# Mutating a minibinder against a DUF2470 domain

The target was a DUF2470 domain-containing protein from Mesangiospermae, possibly a single domain of it: MWVIPSEYSDAEPDPLRNFAESIVEEMNSKHAEDVHRIYSIYVESDFQATDVKMIWVDRLGFDLHVHSGEGTFAARIPFAREVSDEKGVKSSFNMMSHHAWEVEKSYAAPEFEKVELLKKVR

The starting minibinder had 69 residues: PLEKLEIEDYEVLRKEGDYISLVIITKDGDEIYIPANPEEGEISFSNFYEELFEDNEDEVRELIEELLQ

Folding the sequences together gives this model.
Amino acid sequence: MWVIPSEYSDAEPDPLRNFAESIVEEMNSKHAEDVHRIYSIYVESDFQATDVKMIWVDRLGFDLHVHSGEGTFAARIPFAREVSDEKGVKSSFNMMSHHAWEVEKSYAAPEFEKVELLKKVR
Amino acid sequence: PLEKLEIEDYEVLRKEGDYISLVIITKDGDEIYIPANPEEGEISFSNFYEELFEDNEDEVRELIEELLQ
Repeated sequence: MWVIPSEYSDAEPDPLRNFAESIVEEMNSKHAEDVHRIYSIYVESDFQATDVKMIWVDRLGFDLHVHSGEGTFAARIPFAREVSDEKGVKSSFNMMSHHAWEVEKSYAAPEFEKVELLKKVR
Repeated sequence: PLEKLEIEDYEVLRKEGDYISLVIITKDGDEIYIPANPEEGEISFSNFYEELFEDNEDEVRELIEELLQ
């Protein structure tokens, strides 16, 4: 039981709750390259990841699990703005992947604040 | 039967040399970001909108070429 209902109490149900599992599955199976690029650009990190998986998504952002020679880590990446439906999530991932690609290629400077990795003990 | 790309608007986010970055705004409310450098063979028809681009690739390429000229 990894979800903590008390931390989620009194909030209205997340508008993505019925789609979150399928969104995560699609991102990892069809968009793994984009997920890795988003990690490499949006997350403050000193190392190369050997595997990056999305594990959760909600109206405010998404969570990644990152494996490397340095250990296993997690990261929480916010959307630029709250998303309310599957279309909004898709557009936000597209925007973030596009911007990450531009930064990676040096076509643009980062227009976001990088997040920190959180050490997760196996 | 084709899924029509109904462009309401577009915006050029960046244009430098052979590189262009644009966002296409559809009448259905999608915002589709397309980075393109045709000379380098780099046009990303976003995997997130694969079905839409399957039938509209030529239209988008034509727009990109026009905007780079």

The site was mostly helical. One target helix presented Lys87, Lys90, Ser91, Phe93, Asn94, Met95, His98, Trp101, Glu102 and Lys105, followed by a loop bearing Tyr107. Met27, His31 and Asp34 lay alongside. The binder met this surface with its strands and the loop after its fourth strand.

All structures and outcomes here came from a prediction model, and none was measured in an assay. Each step was compared with the parent sequence, the best design up to then, and its mutations were carried forward only if it ranked better.

## 1. Positions 32 and 42

Tyrosine in place of both Ile32 and Glu42 of the binder was predicted to be damaging. Ile32, on the third strand, had only grazed the target's Asn94. Glu42, on the fourth, had lain against Trp101 and formed a salt bridge with Lys105, which neutral tyrosine cannot do. The variant could not be placed confidently, so that explanation remained an inference.

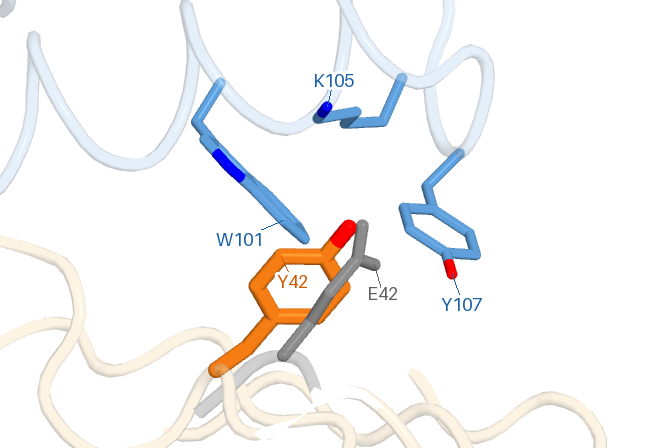
Tyrosine (orange) in place of the binder's Glu42 (gray), with target residues Trp101, Lys105 and Tyr107 (blue). Each close-up shows one of several predicted models, with close polar atoms joined by dashes; the text follows the consensus of the predictions, so the two can differ.

## 2. Positions 35 and 48

With histidine in place of Pro35 and alanine in place of Phe48, the binder scored far below the parent. Pro35, on the third strand, had rested on the target's His98 and Trp101. The loop residue Phe48 had nestled among Met27, His31, Asp34, Lys90, Phe93 and Asn94, a space alanine's methyl group could hardly fill. No reliable pose emerged, and either mutation could have contributed.

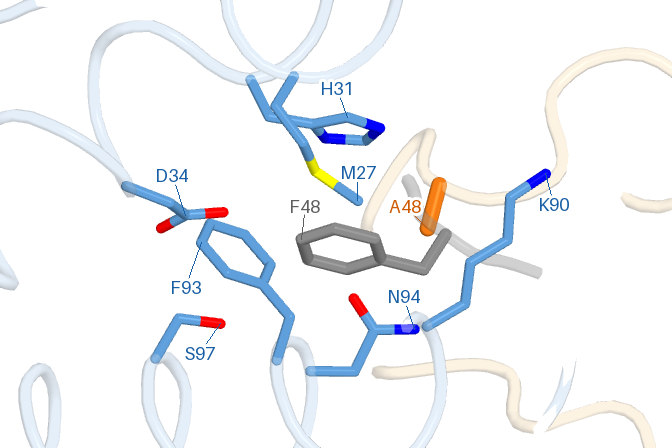
Alanine in place of Phe48, with target residues including Met27, His31, Lys90, Phe93 and Asn94.

## 3. Position 49

Methionine in place of the binder's Tyr49 ranked worse. This loop tyrosine had leaned on the target's Lys90 and Asn94. A flexible chain may have covered them less well than a flat ring, though the new binding mode was too uncertain to tell.

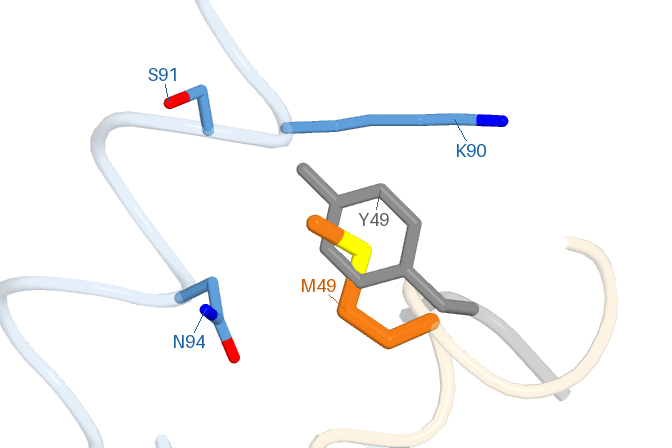
Methionine in place of Tyr49, beside the target's Lys90, Ser91 and Asn94.

## 4. Positions 19 and 32

A binder with isoleucine in place of Tyr19 and leucine in place of Ile32 came out behind in the prediction. Tyr19, on the second strand, had hydrogen-bonded to the target's Glu102 and packed against it and Tyr107. Isoleucine offers neither hydroxyl nor ring, making it a likelier cause than the conservative change at peripheral position 32. There was no dependable pose to check this against.

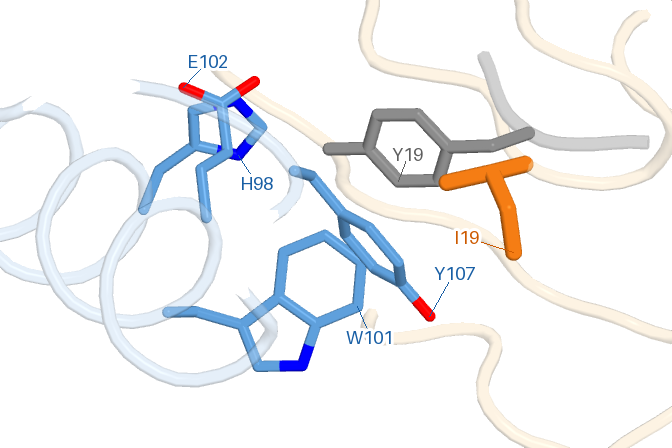
Isoleucine in place of Tyr19, with the target's His98, Trp101, Glu102 and Tyr107.

## 5. Positions 30 and 42

Asparagine in place of the binder's Asp30, with lysine in place of Glu42, was expected to reduce affinity. Asp30, on the third strand, had sat against the target's Lys87, and Glu42 had paired with Lys105. Neutralizing one acid and reversing the other's charge plausibly suited those lysines poorly, although the modelled placement was unreliable.

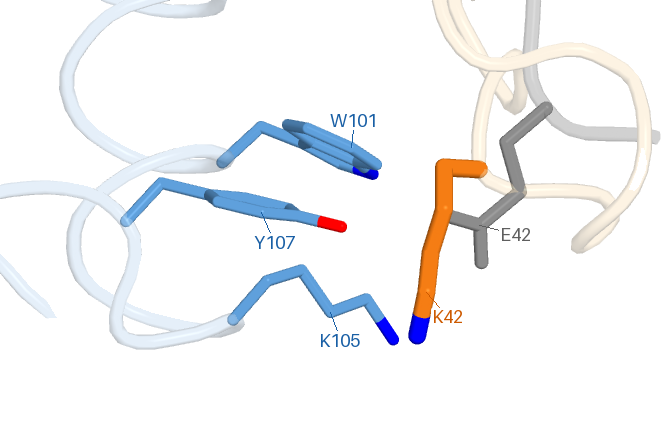
Lysine in place of Glu42, near the target's Trp101, Lys105 and Tyr107.

## 6. Position 19

Methionine in place of the binder's Tyr19 scored below the parent. The complex was not confidently modelled, but this mutation came alone. Hydrophobic bulk was apparently no substitute for tyrosine's hydrogen bond to the target's Glu102 and its ring against Tyr107.

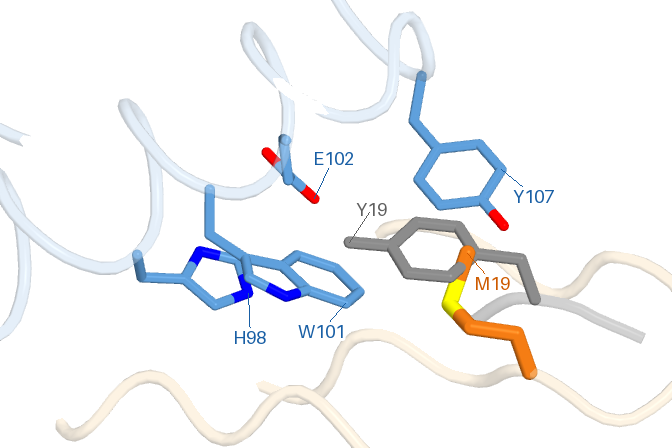
Methionine in place of Tyr19, with the target's His98, Trp101, Glu102 and Tyr107.

## 7. Positions 33 and 34

Phenylalanine in place of Tyr33 and glutamate in place of Ile34, both on the binder's third strand, ranked worse. Tyr33 had covered the target's Asn94, Met95 and His98, with a backbone hydrogen bond to Asn94, while Ile34 only brushed His98. Phenylalanine kept the ring, so the cost may have come from the missing hydroxyl or from a charge disturbing the binder's fold. No trustworthy pose distinguished these possibilities.

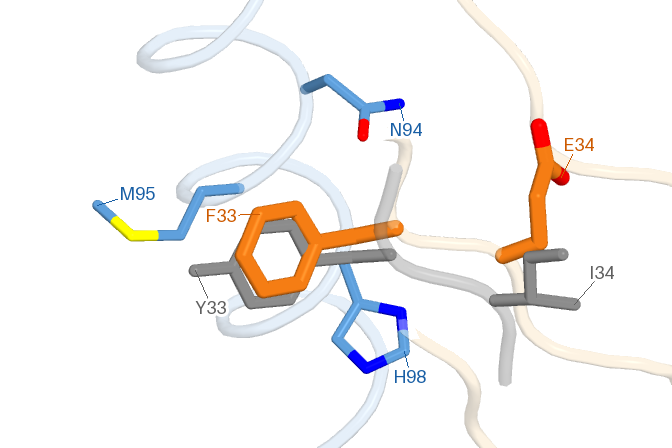
Phenylalanine in place of Tyr33 and glutamate in place of Ile34, with the target's Asn94, Met95 and His98.

## 8. Position 47

Serine in place of the binder's Asn47 was predicted to be advantageous. The loop asparagine had scarcely reached the target's His31 and Asp34, whereas serine hydrogen-bonded to both, perhaps because its compact hydroxyl fitted more easily. The binder's Ser44 also settled on Trp101, while its Glu31 lost a backbone hydrogen bond to Ser91. Ser47 entered the parent sequence.

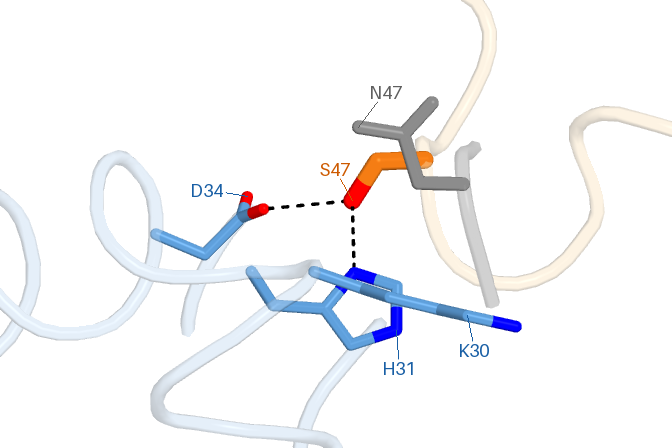
Serine in place of Asn47, with the target's Lys30, His31 and Asp34.

## 9. Position 31

Aspartate in place of the binder's Glu31 was predicted to be tolerated, ranking about level with the parent. On the third strand, slight contact with the target's Asn94 became a backbone hydrogen bond. The shorter acid brought no clear gain, and Glu31 stayed.

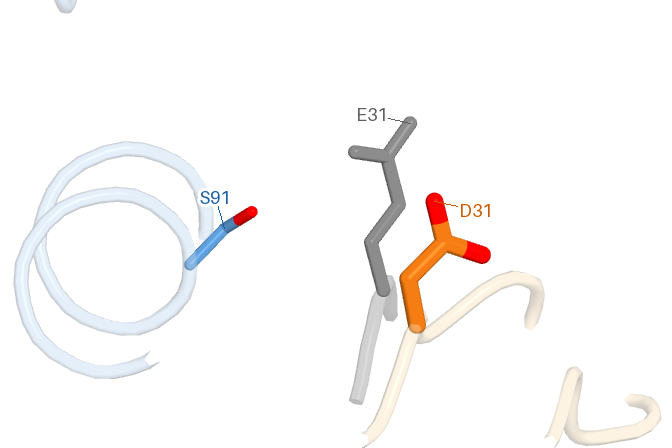
Aspartate in place of Glu31, beside the target's Ser91.

## 10. Positions 35 and 37

Leucine in place of both Pro35 and Asn37, on the binder's third strand, came out behind in the prediction. Leu35 still lay on the target's His98 and Trp101, and Leu37 on Tyr107, but Asn37's hydrogen bond to that tyrosine was gone. The binder's Glu42 also lost Trp101 and Lys105, and Tyr19 its packing against Glu102. New packing between binder Ser46 and target Asn94 apparently did not compensate.

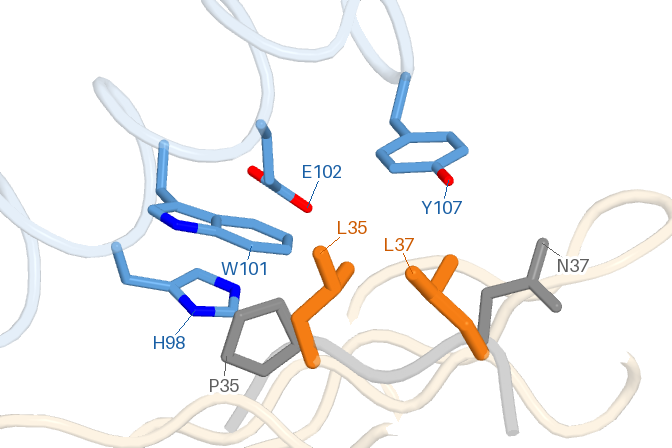
Leucine in place of Pro35 and Asn37, with the target's His98, Trp101, Glu102 and Tyr107.

## 11. Positions 19 and 47

With asparagine in place of Tyr19 and aspartate in place of Ser47, the binder ranked far worse. Asparagine was probably too short to reproduce tyrosine's contacts with the target's Glu102 and Tyr107. Aspartate brought negative charge to where serine had bonded with His31 and the acidic Asp34. Both explanations were tentative, since the variant had no well-defined placement.

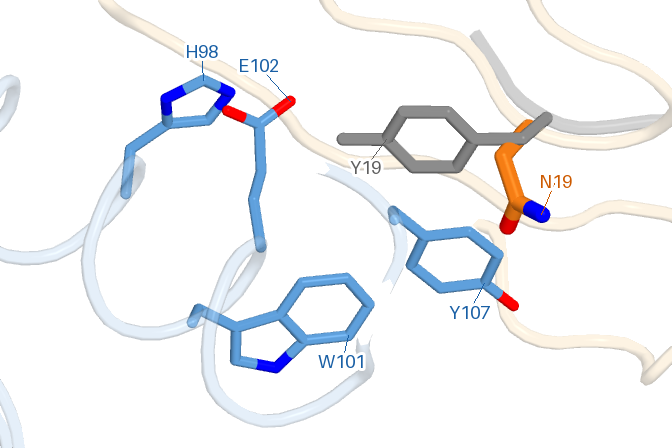
Asparagine in place of Tyr19, overlaid on the parent's pose, with the target's His98, Trp101, Glu102 and Tyr107.

## 12. Positions 21 and 35

Glycine in place of the binder's Ser21, with asparagine in place of Pro35, scored far above the parent. Position 21, on the second strand, gave up its hydrogen bonds to the target's His98 and Glu102. Asn35 kept proline's packing on His98 and Trp101 and added hydrogen bonds to His98, including its backbone. Glycine may have made room for the amide, but neither mutation was tested alone.

Elsewhere the binder's Glu31 engaged Ser91, Ser46 traded its hydrogen bond to Asn94 for packing, and Phe48 and Tyr49 loosened their hold on Lys90. Both mutations were carried forward.

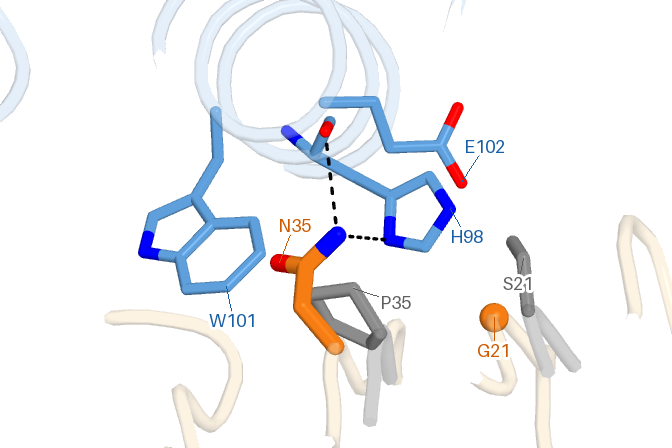
Asparagine in place of Pro35 and glycine in place of Ser21, with the target's His98, Trp101 and Glu102.

## 13. Positions 19 and 35

Phenylalanine in place of the binder's Tyr19 and histidine in place of Asn35 were together predicted to be highly damaging. Phenylalanine lacked the hydroxyl to bond with the target's Glu102, and histidine may have been too bulky for asparagine's niche at His98 and Trp101. The pose was uncertain, and the two effects could not be separated.

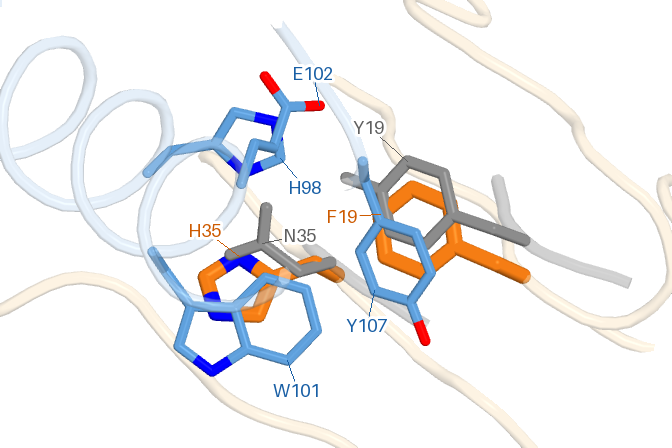
Phenylalanine in place of Tyr19 and histidine in place of Asn35, with the target's His98, Trp101, Glu102 and Tyr107.

## 14. Positions 22 and 59

A binder with phenylalanine in place of Leu22 and leucine in place of Glu59 ranked far worse. Leu22, on the second strand, had only skimmed the target's His98, and neither Phe22 nor helical position 59 made lasting target contact. Yet the binder's Arg14 lost its salt bridge to Glu111, Glu31 its packing on Ser91, and Ser47 its packing on His31, suggesting an indirect effect through the fold.

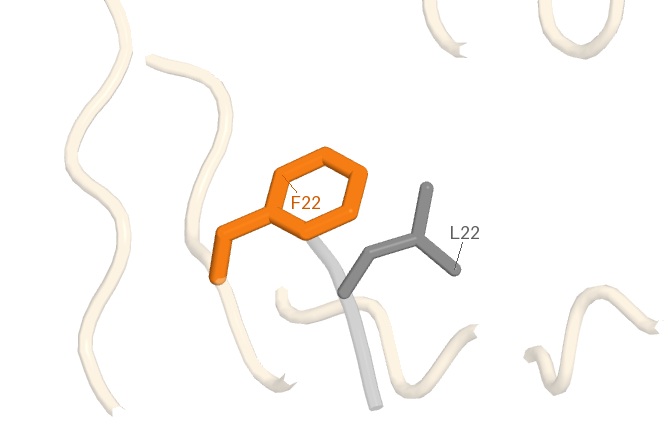
Phenylalanine in place of Leu22, with no target residue near enough to be drawn.

## 15. Positions 33 and 37

Valine in place of the binder's Tyr33, with phenylalanine in place of Asn37, came out far behind in the prediction. Valine still touched the target's Met95 and His98 but no longer covered Asn94. Phe37 lay against Trp101 and Tyr107 without asparagine's hydrogen bond. Among other shifts, the binder's Asn35 lost its bond to the His98 backbone, and Glu42 left Trp101. New contacts from binder residues Arg14, Ser46 and Tyr49 seemingly could not offset these losses.

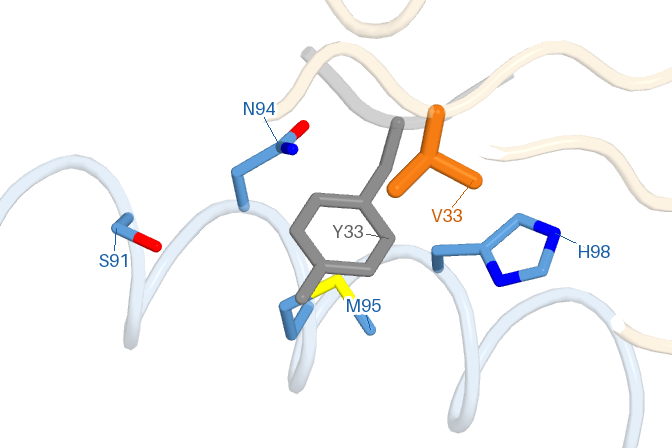
Valine in place of Tyr33, with the target's Ser91, Asn94, Met95 and His98.

## 16. Positions 30 and 42

Glutamate in place of the binder's Asp30 and tyrosine in place of Glu42 scored far below the parent. Despite keeping the charge, Glu30 lost the salt bridge to the target's Lys87, suggesting that length mattered. Tyr42 stayed on Trp101 but lacked the hydrogen bond Glu42 had been making to Tyr107. The binder's Glu31 also stopped packing against Ser91.

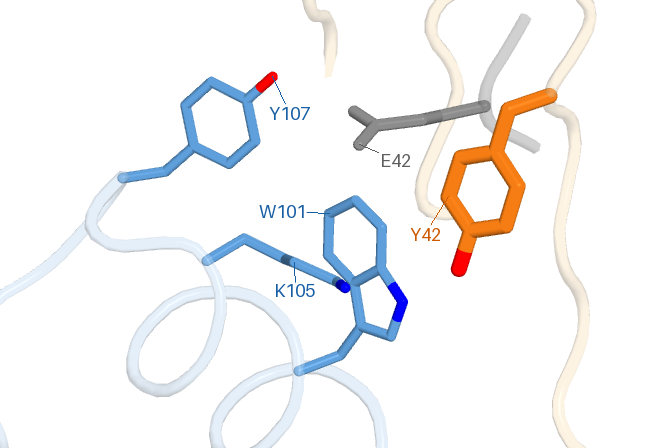
Tyrosine in place of Glu42, with the target's Trp101, Lys105 and Tyr107.

## 17. Positions 8 and 22

Lysine in place of the binder's Glu8, with phenylalanine in place of Leu22, was expected to reduce affinity sharply. The contacts did not explain this: position 8, on the first strand, stayed clear of the target, and position 22 remained at the fringe of the target's His98. Phe22 was shared with step 14, which made it a suspect without isolating it.

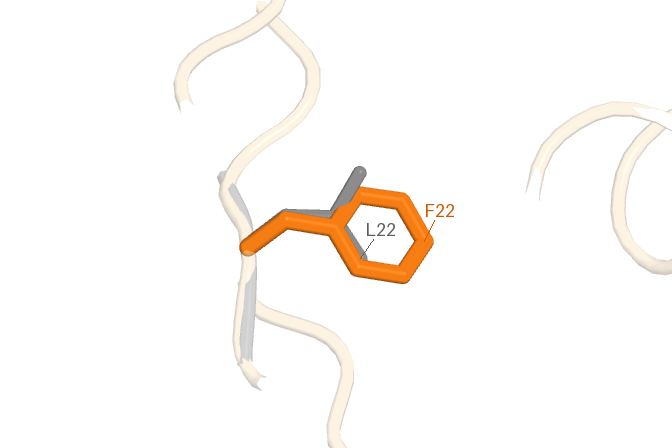
Phenylalanine in place of Leu22, with no target residue within drawing distance.

## 18. Positions 44 and 48

With glutamate in place of Ser44 and histidine in place of Phe48, the binder ranked far worse. Ser44, on the fourth strand, had sat against the target's Trp101, where a long acid might crowd. Phe48 had lain among Glu26, Met27, His31, Lys90 and Phe93, whose nonpolar surfaces would probably suit histidine less well. The model gave no convincing placement to test either idea.

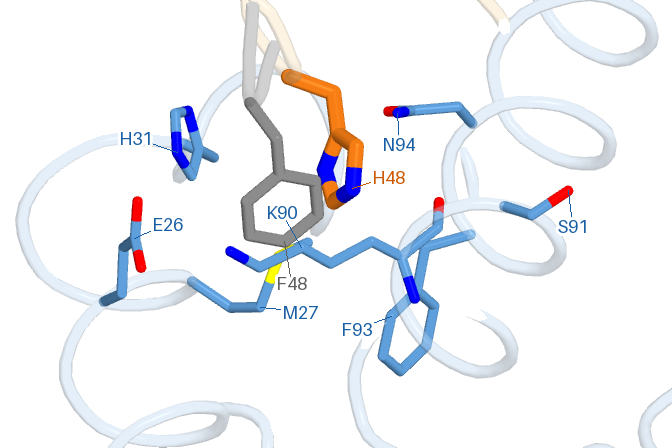
Histidine in place of Phe48, overlaid on the parent's pose, with target residues including Met27, His31, Lys90 and Phe93.

## 19. Positions 31 and 49

Aspartate in place of the binder's Glu31, with arginine in place of Tyr49, came out ahead in the prediction. Asp31 kept the contacts with the target's Ser91 and added a hydrogen bond to Asn94. Tyr49 had by now retained only marginal contact with Lys90 and Asn94, so there was probably less to lose than in step 3, and Arg49 made no persistent contact. The binder's Ser47 lost its packing on His31 and its bond to Asp34, and Glu50 approached the like-charged Glu26.

Because Asp31 had been neutral in an earlier parent, the gain could have come from Arg49, the changed background or the combination. Both mutations were kept.

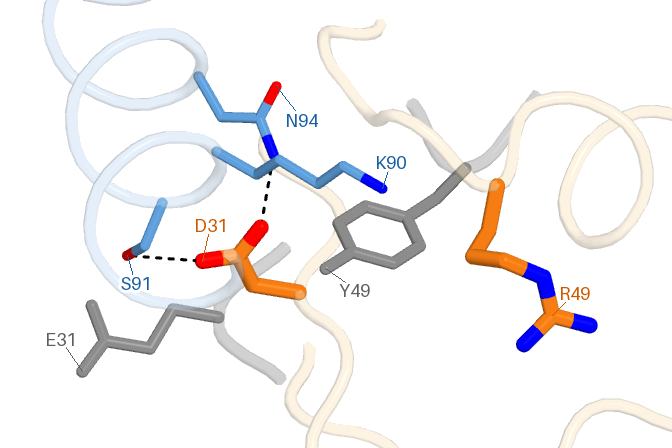
Aspartate in place of Glu31 and arginine in place of Tyr49, with the target's Lys90, Ser91 and Asn94.

## The final design

The best design came from step 19: PLEKLEIEDYEVLRKEGDYIGLVIITKDGDDIYINANPEEGEISFSSFREELFEDNEDEVRELIEELLQ

It carried Gly21, Asp31, Asn35, Ser47 and Arg49, ranked far better than the start, and had a confidently predicted interface.

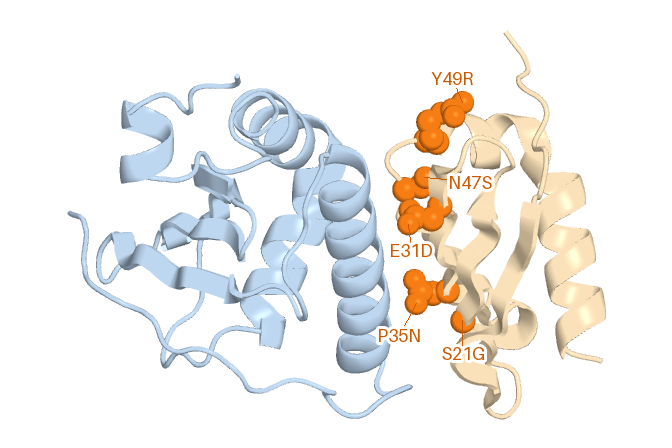
The whole final complex, with the target pale blue, the binder pale orange and side chains differing from the start as orange spheres.

## What the predictions favor

The predictions favored aromatic anchors surrounded by closely fitted polar groups. The binder's Tyr19 met the target's Trp101, Glu102 and Tyr107; Tyr33 covered Asn94, Met95 and His98; and Phe48 lay against Met27, Lys90 and Phe93. Every variant replacing one of these ranked worse, though only Tyr19 was changed alone.

Small or polar binder residues filled in around them: Asn35, accompanied by Gly21, at the target's His98; Asn37 and Glu42 at Tyr107; Ser44 on Trp101; and Asp31 at Ser91 and Asn94. Serine was favored over asparagine at loop position 47, and finally bonded to Asn94 through its backbone. Salt bridges secured the edges, from the binder's Asp30 to Lys87 and from its untested Arg14 to Glu102 and Glu111.

With the caution that most mutations came in pairs, the predictions argued against hydrophobic replacements for the binder's Asn37, histidine at 35, changes to Asp30 or Glu42, new acids at 34, 44 or 47, and phenylalanine at 22. On this surface, extra bulk seemed a poor exchange for a well-placed hydrogen bond.